# Mutating a minibinder against translation initiation factor IF-3

The target was translation initiation factor IF-3 from the Patescibacteria group.

Target sequence: MRNVYRRPPVHRKFYQLNQRIEASELRVIDAQNKQVGVMSRQEALQLGYDKQMDLVLIAATAKPPVAKLIDFSKFLYQEAKKEKAARKGIKKSVTKDIQISLFIGKADLERLINKGKEFLHEGNQLRVNLMLRGREMGKKPMALALVTRVLGQLGDINIVKEPRVEGRVIRAVVAKKKGTIKPVEPIKSVEIS

Starting binder: SEEARRRVRRFFNILDEIYDDFDDEEFEELAERFADTMRNSFGYSEEELEELYERFEEFMRRR

The two are predicted to dock like this:
Amino acid sequence: MRNVYRRPPVHRKFYQLNQRIEASELRVIDAQNKQVGVMSRQEALQLGYDKQMDLVLIAATAKPPVAKLIDFSKFLYQEAKKEKAARKGIKKSVTKDIQISLFIGKADLERLINKGKEFLHEGNQLRVNLMLRGREMGKKPMALALVTRVLGQLGDINIVKEPRVEGRVIRAVVAKKKGTIKPVEPIKSVEIS
Amino acid sequence: SEEARRRVRRFFNILDEIYDDFDDEEFEELAERFADTMRNSFGYSEEELEELYERFEEFMRRR
């Protein structure tokens, strides 16, 4: 095959293993992420030697730094699976829906607003829908006002599509403002299943 | 060295186990990270790394 690489990130990722780890004290976890203990570098290295496993530095900036006791090839697989799941989460910036009714009760509205906030926090766009039924068709201005008020309760948002009447439905699309809420970055020590 | 060959063998055993889980680009990234770590953390020679890449090209050819 050709030596053709995709455009990797600006930096290559490699890992500090075993003797390359410089920290004097380490928090050691096992391959299942269960804590083994806090110990000296030498004790951690000896434990890896005794178990015929590698000591892999996974959180250099932690206090103390965290190392994982695992076969390195298995570690690479675990990391690749985590990154694949995280990439799917980033690529899952899709539009999620909430459905409200014109005469929705306060408790139900609050529940749906909270659900909408959760969708936005996950990095999705939110589509707010209000279906008009029967005699409600004459109340489009009231419905429009309700949808607008709901948007005002979602926190810091950008309006992707303004509230507008689309047949029997009043619909708006919003997204979370960048830089106002901590972005869902590559997850630190993520346990995604 | 013998350790280098052992680590390369274990790496490819893992790749075979997950053969259907990743696409070509993901496998290429995985191999690159393995090679970079072998160079930087285990001091593998360019000859040892060349053997790794030859084995990986063979693995990719069979896909």
């Amino acid at each position: 095959m050709r030596n053709v690489y995709r455009r990797p990130p600006v930096h290559r990722k490699f890992y500090q293993l075993n003797q390359r780890i410089e920290a004097s004290e380490l928090r050691v976890i096992d391959a299942q992420n269960k804590q083994v203990g806090v110990m000296s570098r030498q004790e951690a290295l000896q434990l890896g030697y005794d178990k015929q496993m590698d000591l892999v530095l996974i959180a250099a900036t932690a206090k103390p730094p965290v190392a994982k006791l695992i076969d390195f090839s298995k570690f690479l697989y675990q990391e690749a699976k985590k990154e694949k799941a995280a990439r799917k989460g980033i690529k899952k910036s899709v539009t999620k829906d909430i459905q409200i009714s014109l005469f929705i009760g306060k408790a139900d509205l609050e529940r749906l607003i909270n659900k909408g906030k959760e969708f936005l926090h996950e990095g999705n766009q939110l589509r707010v829908n209000l279906m008009l039924r029967g005699r409600e068709m004459g109340k489009k201005p009231m419905a429009l006002a309700l949808v607008t008020r709901v948007l005002g309760q979602l926190g810091d948002i950008n309006i992707v599509k303004e509230p507008r009447v689309e047949g029997r439905v009043i619909r708006a699309v919003v997204a979370k403002k960048k830089g106002t809420i901590k972005p869902v970055e590559p997850i630190k020590s993520v346990e995604i299943s | 060295s013998e350790e280098a060959r052992r680590r390369v063998r274990r790496f490819f055993n893992i790749l075979d186990e997950i053969y259907d889980d990743f696409d070509d680009e993901e496998f290429e990234e995985l191999a690159e990270r393995f090679a970079d770590t072998m160079r930087n953390s285990f001091g593998y020679s360019e000859e040892e790394l060349e053997e790794l890449y030859e084995r990986f090209e063979e693995f990719m050819r069979r896909r």

All structures and effects described here came from computational prediction, and none was confirmed by experiment.

## Trial 1

Asn40Tyr was predicted to be advantageous and became the running best. In the binder's second helix, Asn40 had lain against target Phe14 and made a backbone hydrogen bond to target Arg20. Tyrosine kept both and also reached target Gln16, so its broad ring probably covered this loop better. The pose shifted, and binder Ser41 gained a hydrogen bond to the backbone of target Leu17.

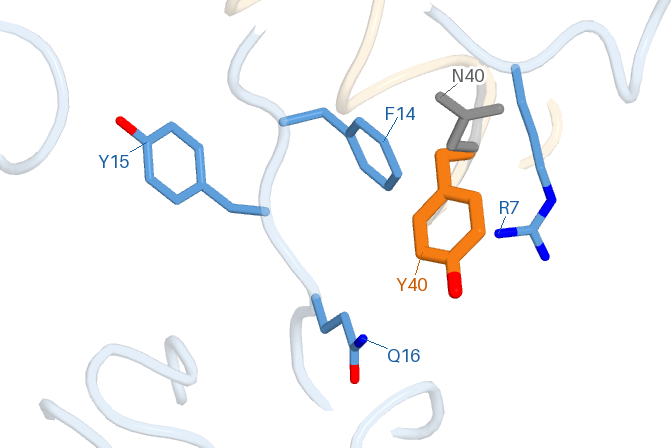
Asn40Tyr, with the old side chain in gray, the new one in orange, and target Arg7, Phe14, Tyr15 and Gln16 in blue. Dashes in these pictures mark polar contacts in a single prediction; the text goes by what most predictions agree on, which may be fewer bonds.

## Trial 2

Phe11Tyr/Glu54Tyr was computed to be unfavorable. In the first helix, Phe11 had grazed target Ser73 and Leu76, whereas tyrosine settled against Ser73 alone. Position 54, in the third helix, went from no lasting contact to brushing target Arg168. The binder moved, but these small differences did not explain the loss.

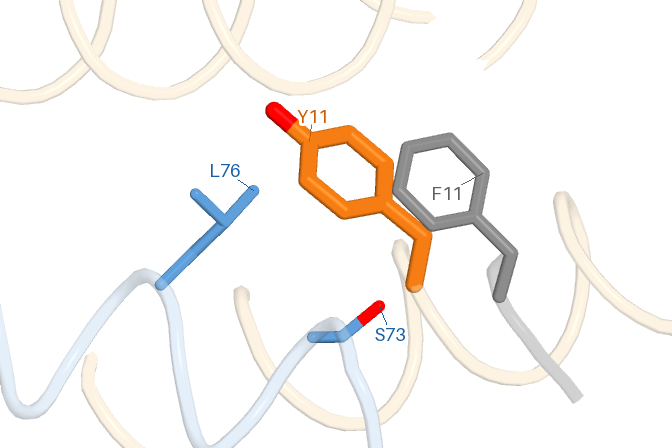
Phe11Tyr beside target Ser73 and Leu76.

## Trial 3

Glu26Arg/Asp36Asn, both in the second helix, was predicted to be damaging. Glu26 had formed salt bridges with target Lys84 and Arg87. Arginine paired with target Glu83 instead, but brought its positive charge close to Arg87. Position 36 touched the target only lightly before and after, making the charge reversal the likelier cause.

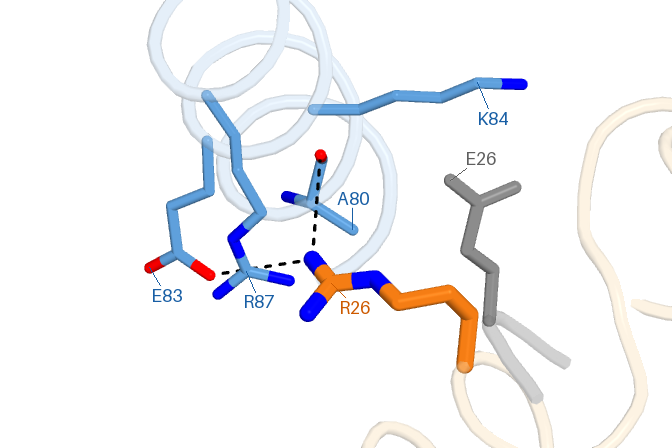
Glu26Arg with target Ala80, Glu83, Lys84 and Arg87.

## Trial 4

The computed effect of Glu25Tyr/Arg33Lys was unfavorable. Tyrosine gave up the salt bridge from Glu25 to target Arg127 and only skimmed target Arg87. Lysine preserved the bridge from position 33 to target Glu83, but lacked the hydrogen bond arginine had made to target Tyr15. Binder Phe22 also slipped off target Lys81. Either mutation could have been responsible.

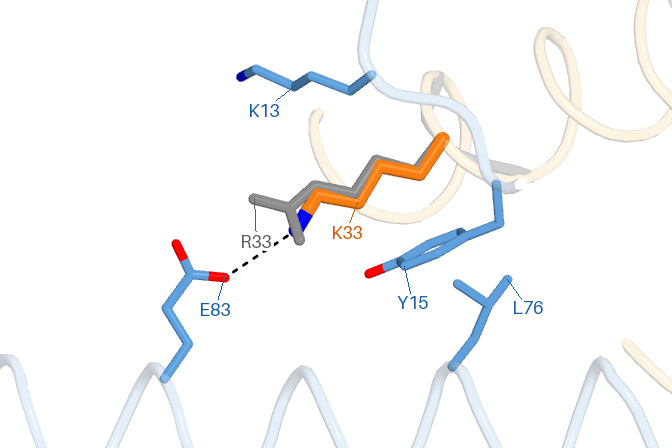
Arg33Lys among target Lys13, Tyr15, Leu76 and Glu83.

## Trial 5

Arg7Met/Ile14Ala/Arg39Lys/Tyr40Asn was predicted to be damaging. Methionine traded a salt bridge with target Asp54 for nonpolar contact with target Leu17 and Phe72. Alanine fell short of target Ser73, where Ile14 had rested, and position 39 stayed off the interface. Asn40 retained target Phe14 but lost Gln16 and Arg20. That reversal probably contributed, given the first trial, though contacts changed widely as the binder moved.

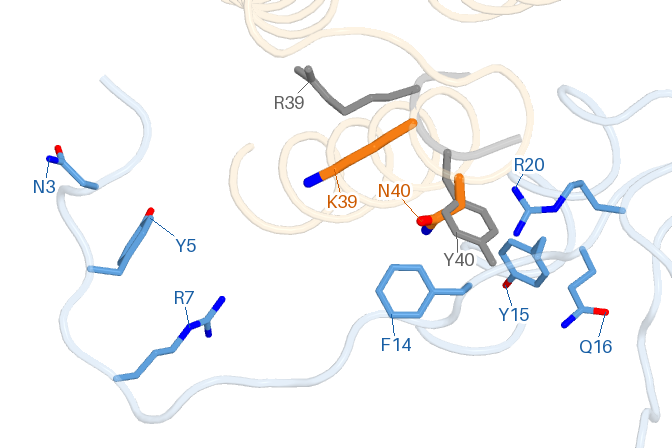
Tyr40Asn and Arg39Lys near target Phe14, Tyr15, Gln16 and Arg20.

## Trial 6

Met38Trp/Gly43His was computed to be strongly unfavorable. Met38, in the second helix, had leaned on target Phe72, while tryptophan found no stable partner. Histidine, in the following loop, added a hydrogen bond to target Arg20. The rigid indole may have fitted poorly where flexible methionine had sat, or the loop may have needed glycine's backbone freedom.

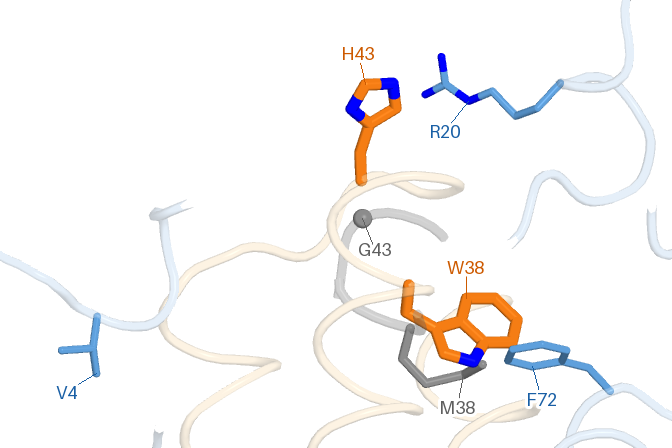
Met38Trp and Gly43His with target Val4, Arg20 and Phe72.

## Trial 7

Glu47Arg was predicted to be tolerated, with essentially no change, and was not kept. Neither side chain at this third-helix position engaged the target consistently, which probably explains why reversing the charge mattered so little.

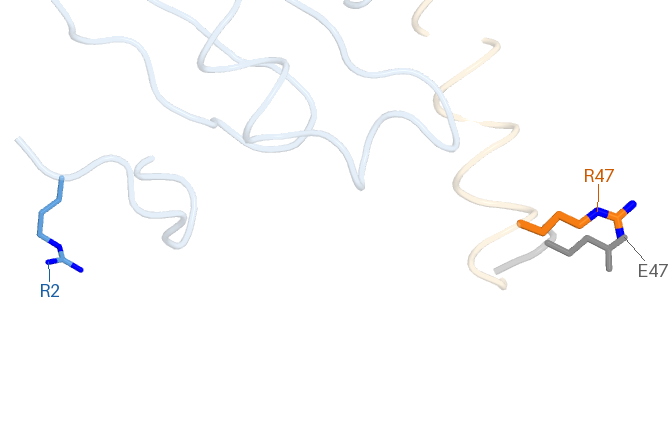
Glu47Arg with target Arg2.

## Trial 8

Leu30Met/Glu32Asp was computed to be strongly favorable, and both mutations entered the running best. Methionine met the same target residues as leucine, Leu76 and Ala80, perhaps adapting better to their nonpolar surface. Glu32 had only brushed target Arg12, whereas aspartate formed a salt bridge with target Arg7. In the adjusted pose, binder Arg33 settled against target Tyr15, and binder Thr37 against target Leu17. The gain could not be assigned to either mutation alone.

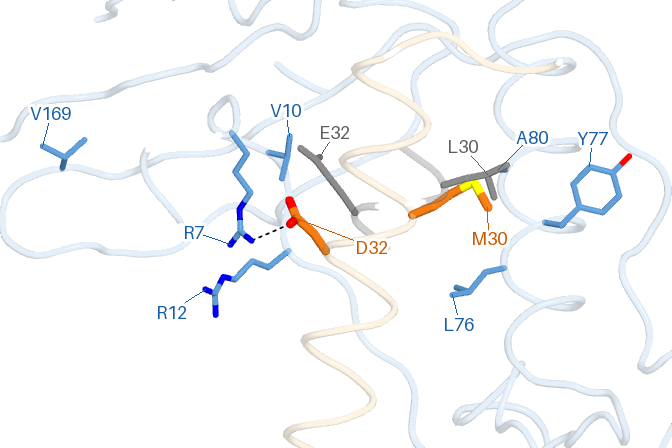
Leu30Met and Glu32Asp with target Arg7, Arg12, Leu76, Tyr77 and Ala80.

## Trial 9

For Asp21Gly/Glu54Gln, the predicted effect was severely damaging. Asp21, in the loop between the first two helices, had glanced off target Tyr77 and Lys84, and glycine kept only the faint Lys84 contact. Position 54 had no lasting partner either way. The contacts explained little, although glycine might have loosened the loop carrying binder Phe22.

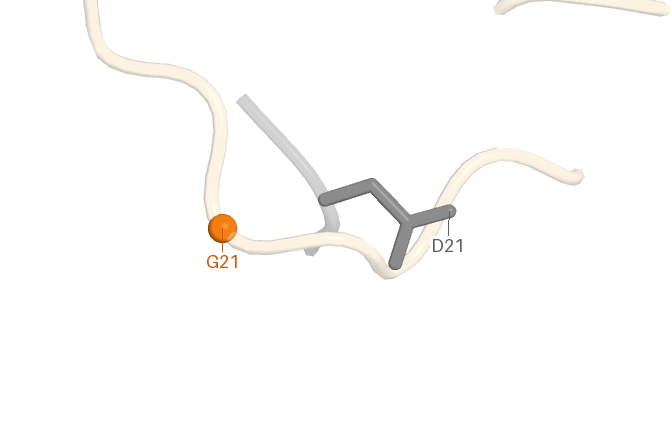
Asp21Gly, with no target residue near enough to be drawn.

## Trial 10

Phe22Trp/Met30Lys/Asp36Trp/Glu50Val was computed to be highly unfavorable. The complex could not be modelled reliably, so the new contacts were unknown. Previously, Phe22 had nestled among target Tyr77, Ala80, Lys81 and Lys84, and Met30 had covered target Leu76 and Ala80. Asp36 had paired with target Arg12, while Glu50 lay off the interface. Extra bulk, a charge on the nonpolar patch and a lost salt bridge were all plausible causes.

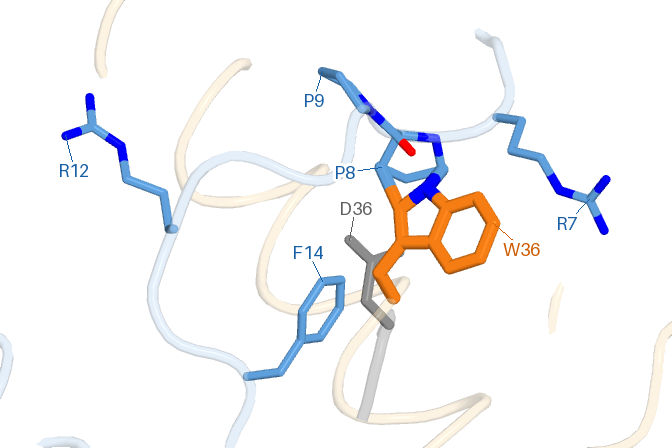
Asp36Trp near target Arg7, Pro8, Pro9, Arg12 and Phe14.

## Trial 11

Phe11Tyr/Asp36His was predicted to be very damaging. Tyr11 again rested on target Ser73. Histidine preserved the contact from position 36 to target Phe14 but lost the salt bridge to target Arg12, and binder Arg33 drew away from target Lys13 and Tyr15. Losing an acid beside this basic loop probably hurt, although Phe11Tyr had also been part of an earlier setback.

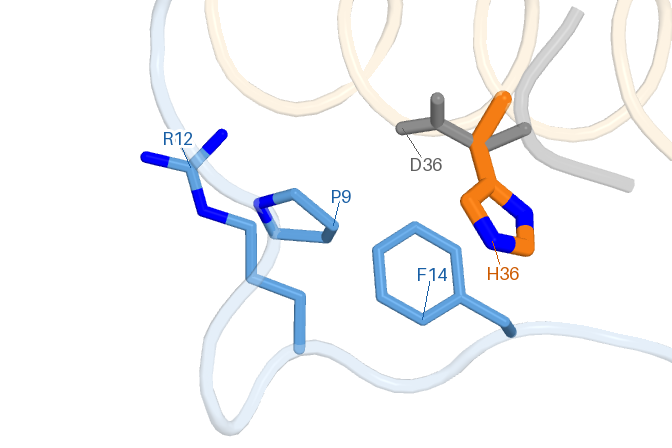
Asp36His beside target Pro9, Arg12 and Phe14.

## Trial 12

Ser41Asn was predicted to be tolerated, leaving the running best unchanged. Like serine, asparagine at this end of the second helix hydrogen-bonded to the backbone of target Tyr15 and Leu17. It also lay against target Gln16, Leu17 and Arg20, without evident benefit. The hydrogen bonds the two residues shared may have mattered more than the added surface.

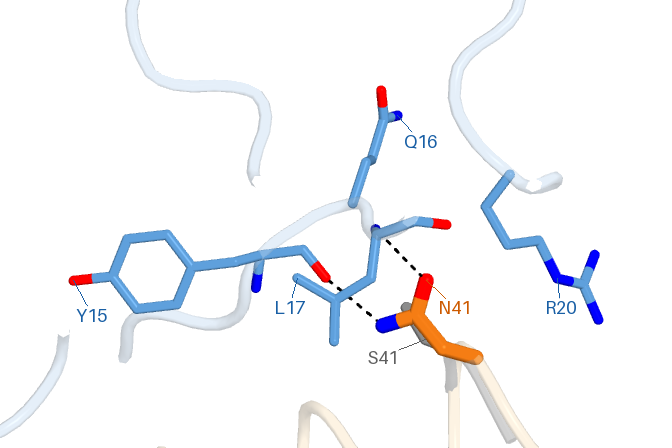
Ser41Asn against target Tyr15, Gln16, Leu17 and Arg20.

## Trial 13

Arg7Glu/Glu28Ser/Arg39Tyr/Glu50Leu was computed to be strongly unfavorable. Glutamate at binder position 7 replaced the salt bridge to target Asp54 with a pairing of like charges, the most obvious liability. Ser28 lost a slight contact with target Arg7, and positions 39 and 50 remained unengaged. The pose changed too, separating binder Met38 from target Phe72 and binder Arg33 from target Leu76.

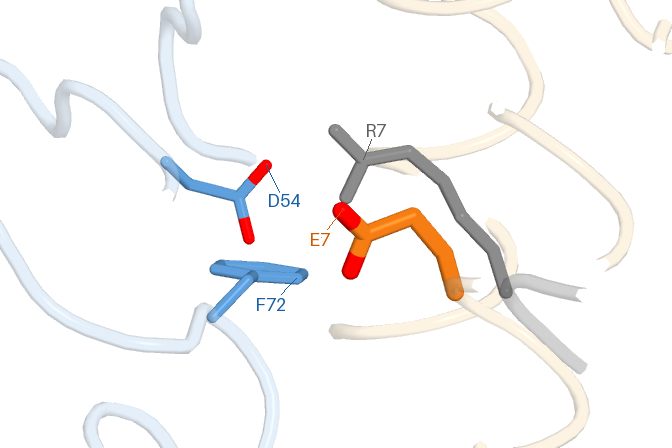
Arg7Glu with target Asp54 and Phe72.

## Trial 14

Asp21Glu/Ser41Asn/Leu52Ile/Glu57Asp was predicted to be advantageous, and the whole set passed into the running best. Where Asp21 had only grazed target Tyr77, the longer glutamate lay against it and formed a hydrogen bond. Asn41 repeated its contacts from trial 12. In the third helix, Ile52 stayed clear of the target and Asp57 just reached target Arg168 and Val169. Since Ser41Asn alone had been neutral, Glu21 was a plausible but unproven source of the gain.

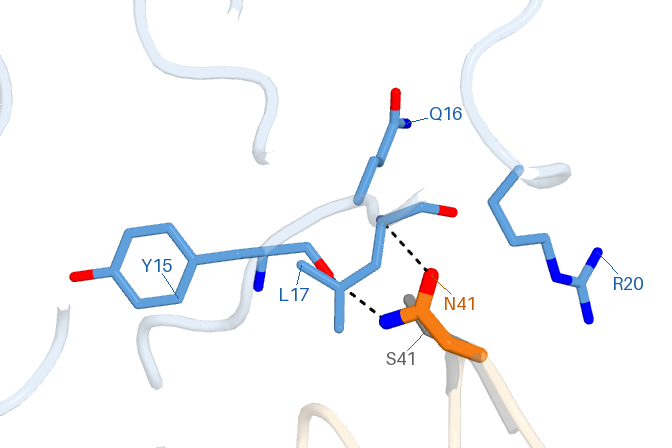
Ser41Asn alongside target Tyr15, Gln16, Leu17 and Arg20.

## Trial 15

Asp32Glu/Tyr40Asn was computed to be unfavorable. Asp32, by then salt-bridged to target Arg12, gave way to a glutamate with no consistent partner. Asn40 kept the backbone hydrogen bond to target Arg20 but lost the ring's contacts with Phe14, Gln16 and Arg20. Binder Thr37 also lost its hydrogen bond to the backbone of target Tyr15. Both mutations appeared to loosen the hold on the same target loop.

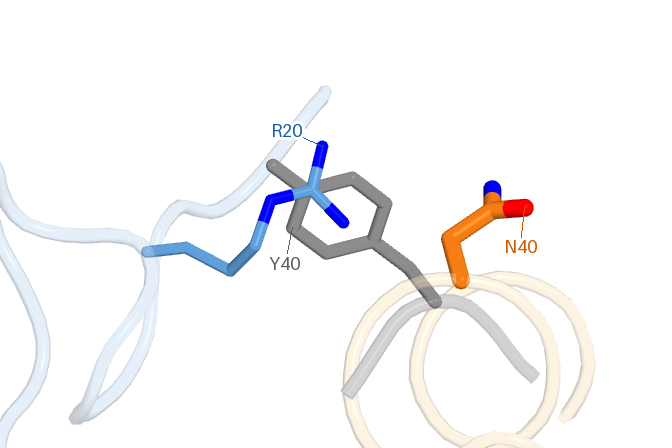
Tyr40Asn with target Arg20.

## Trial 16

Tyr53Leu proved neutral in the prediction and was not carried forward. Tyrosine, in the third helix, had rested on target Glu166. In a shifted pose, leucine met target Val4 instead, and binder Asp36 lay closer against target Arg12. One peripheral contact seemed about as good as another.

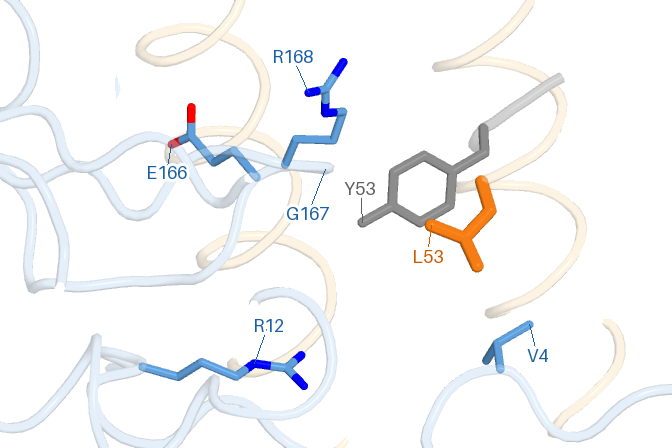
Tyr53Leu with target Val4, Arg12, Glu166, Gly167 and Arg168.

## Trial 17

Ile18Val/Asp32Thr was predicted to be tolerated, and the running best stood. Valine maintained the first helix's contact with target Tyr77. Threonine only brushed target Arg7, giving up the salt bridge to target Arg12 but also removing a negative charge near target Glu166. Those effects may have cancelled; in this pairing, at least, the bridge was dispensable.

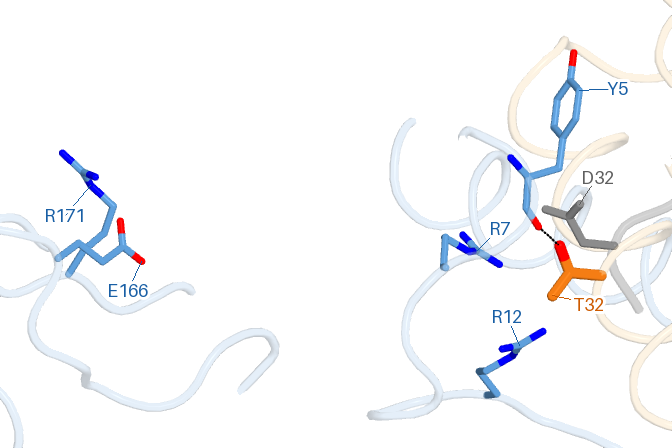
Asp32Thr near target Tyr5, Arg7, Arg12, Glu166 and Arg171.

## Trial 18

The computed effect of Met30Tyr/Asp32Glu was strongly unfavorable. Met30 had spanned target Leu76, Tyr77 and Ala80, and tyrosine lost Ala80. Glu32 again failed to pair with target Arg12. As the binder moved, its Arg33 left target Tyr15 and its Glu29 approached the like-charged target Glu83. The ring may have been too bulky for this patch, though glutamate at 32 could have shared the blame.

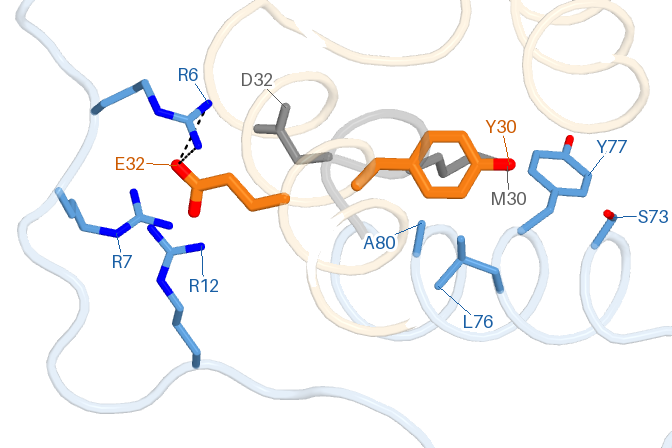
Met30Tyr and Asp32Glu with target Arg7, Arg12, Leu76, Tyr77 and Ala80.

## The final design

The overall best design came from trial 14 and carried Asp21Glu/Leu30Met/Glu32Asp/Asn40Tyr/Ser41Asn/Leu52Ile/Glu57Asp. It was predicted to be far more favorable than the starting binder, with a confidently modelled interface.

Final binder: SEEARRRVRRFFNILDEIYDEFDDEEFEEMADRFADTMRYNFGYSEEELEEIYERFDEFMRRR

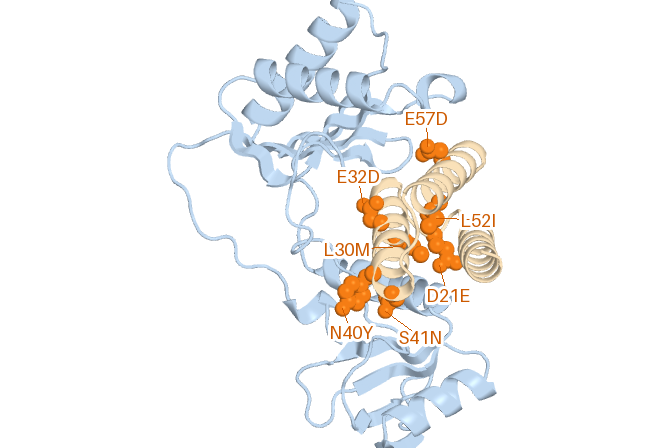
The whole final complex, with the target in pale blue, the binder in pale orange and the side chains that differ from the start as orange spheres.

## What the predictions favored

Along the target helix from Phe72 to Lys84, the predictions favored nonpolar cover from binder Phe11, Ile14, Ile18, Phe22, Met30, Phe34 and Met38, with Glu21 hydrogen-bonding to target Tyr77. Valine was tolerated at 18, but sets placing large rings at 30 or 38, or lysine at 30, fared much worse.

The target loop from Arg12 to Arg20 favored an aromatic side chain at binder position 40, the only gain traced to a single mutation. It also took backbone hydrogen bonds from binder Thr37 and from either serine or asparagine at 41.

Around these surfaces, the favored designs matched charges: binder Arg7 with target Asp54, Arg10 with target Asp71, Arg33 with target Glu83, Glu26 with target Lys84 and Arg87, and Asp36 with target Arg12. At binder position 32, designs with the shorter aspartate or threonine did better than those with glutamate. Charge reversals at 7 and 26 and glycine at 21 looked best avoided, though each was tested only alongside other mutations. The third helix contributed little direct contact and accepted substitutions at 47 and 53 with little predicted effect.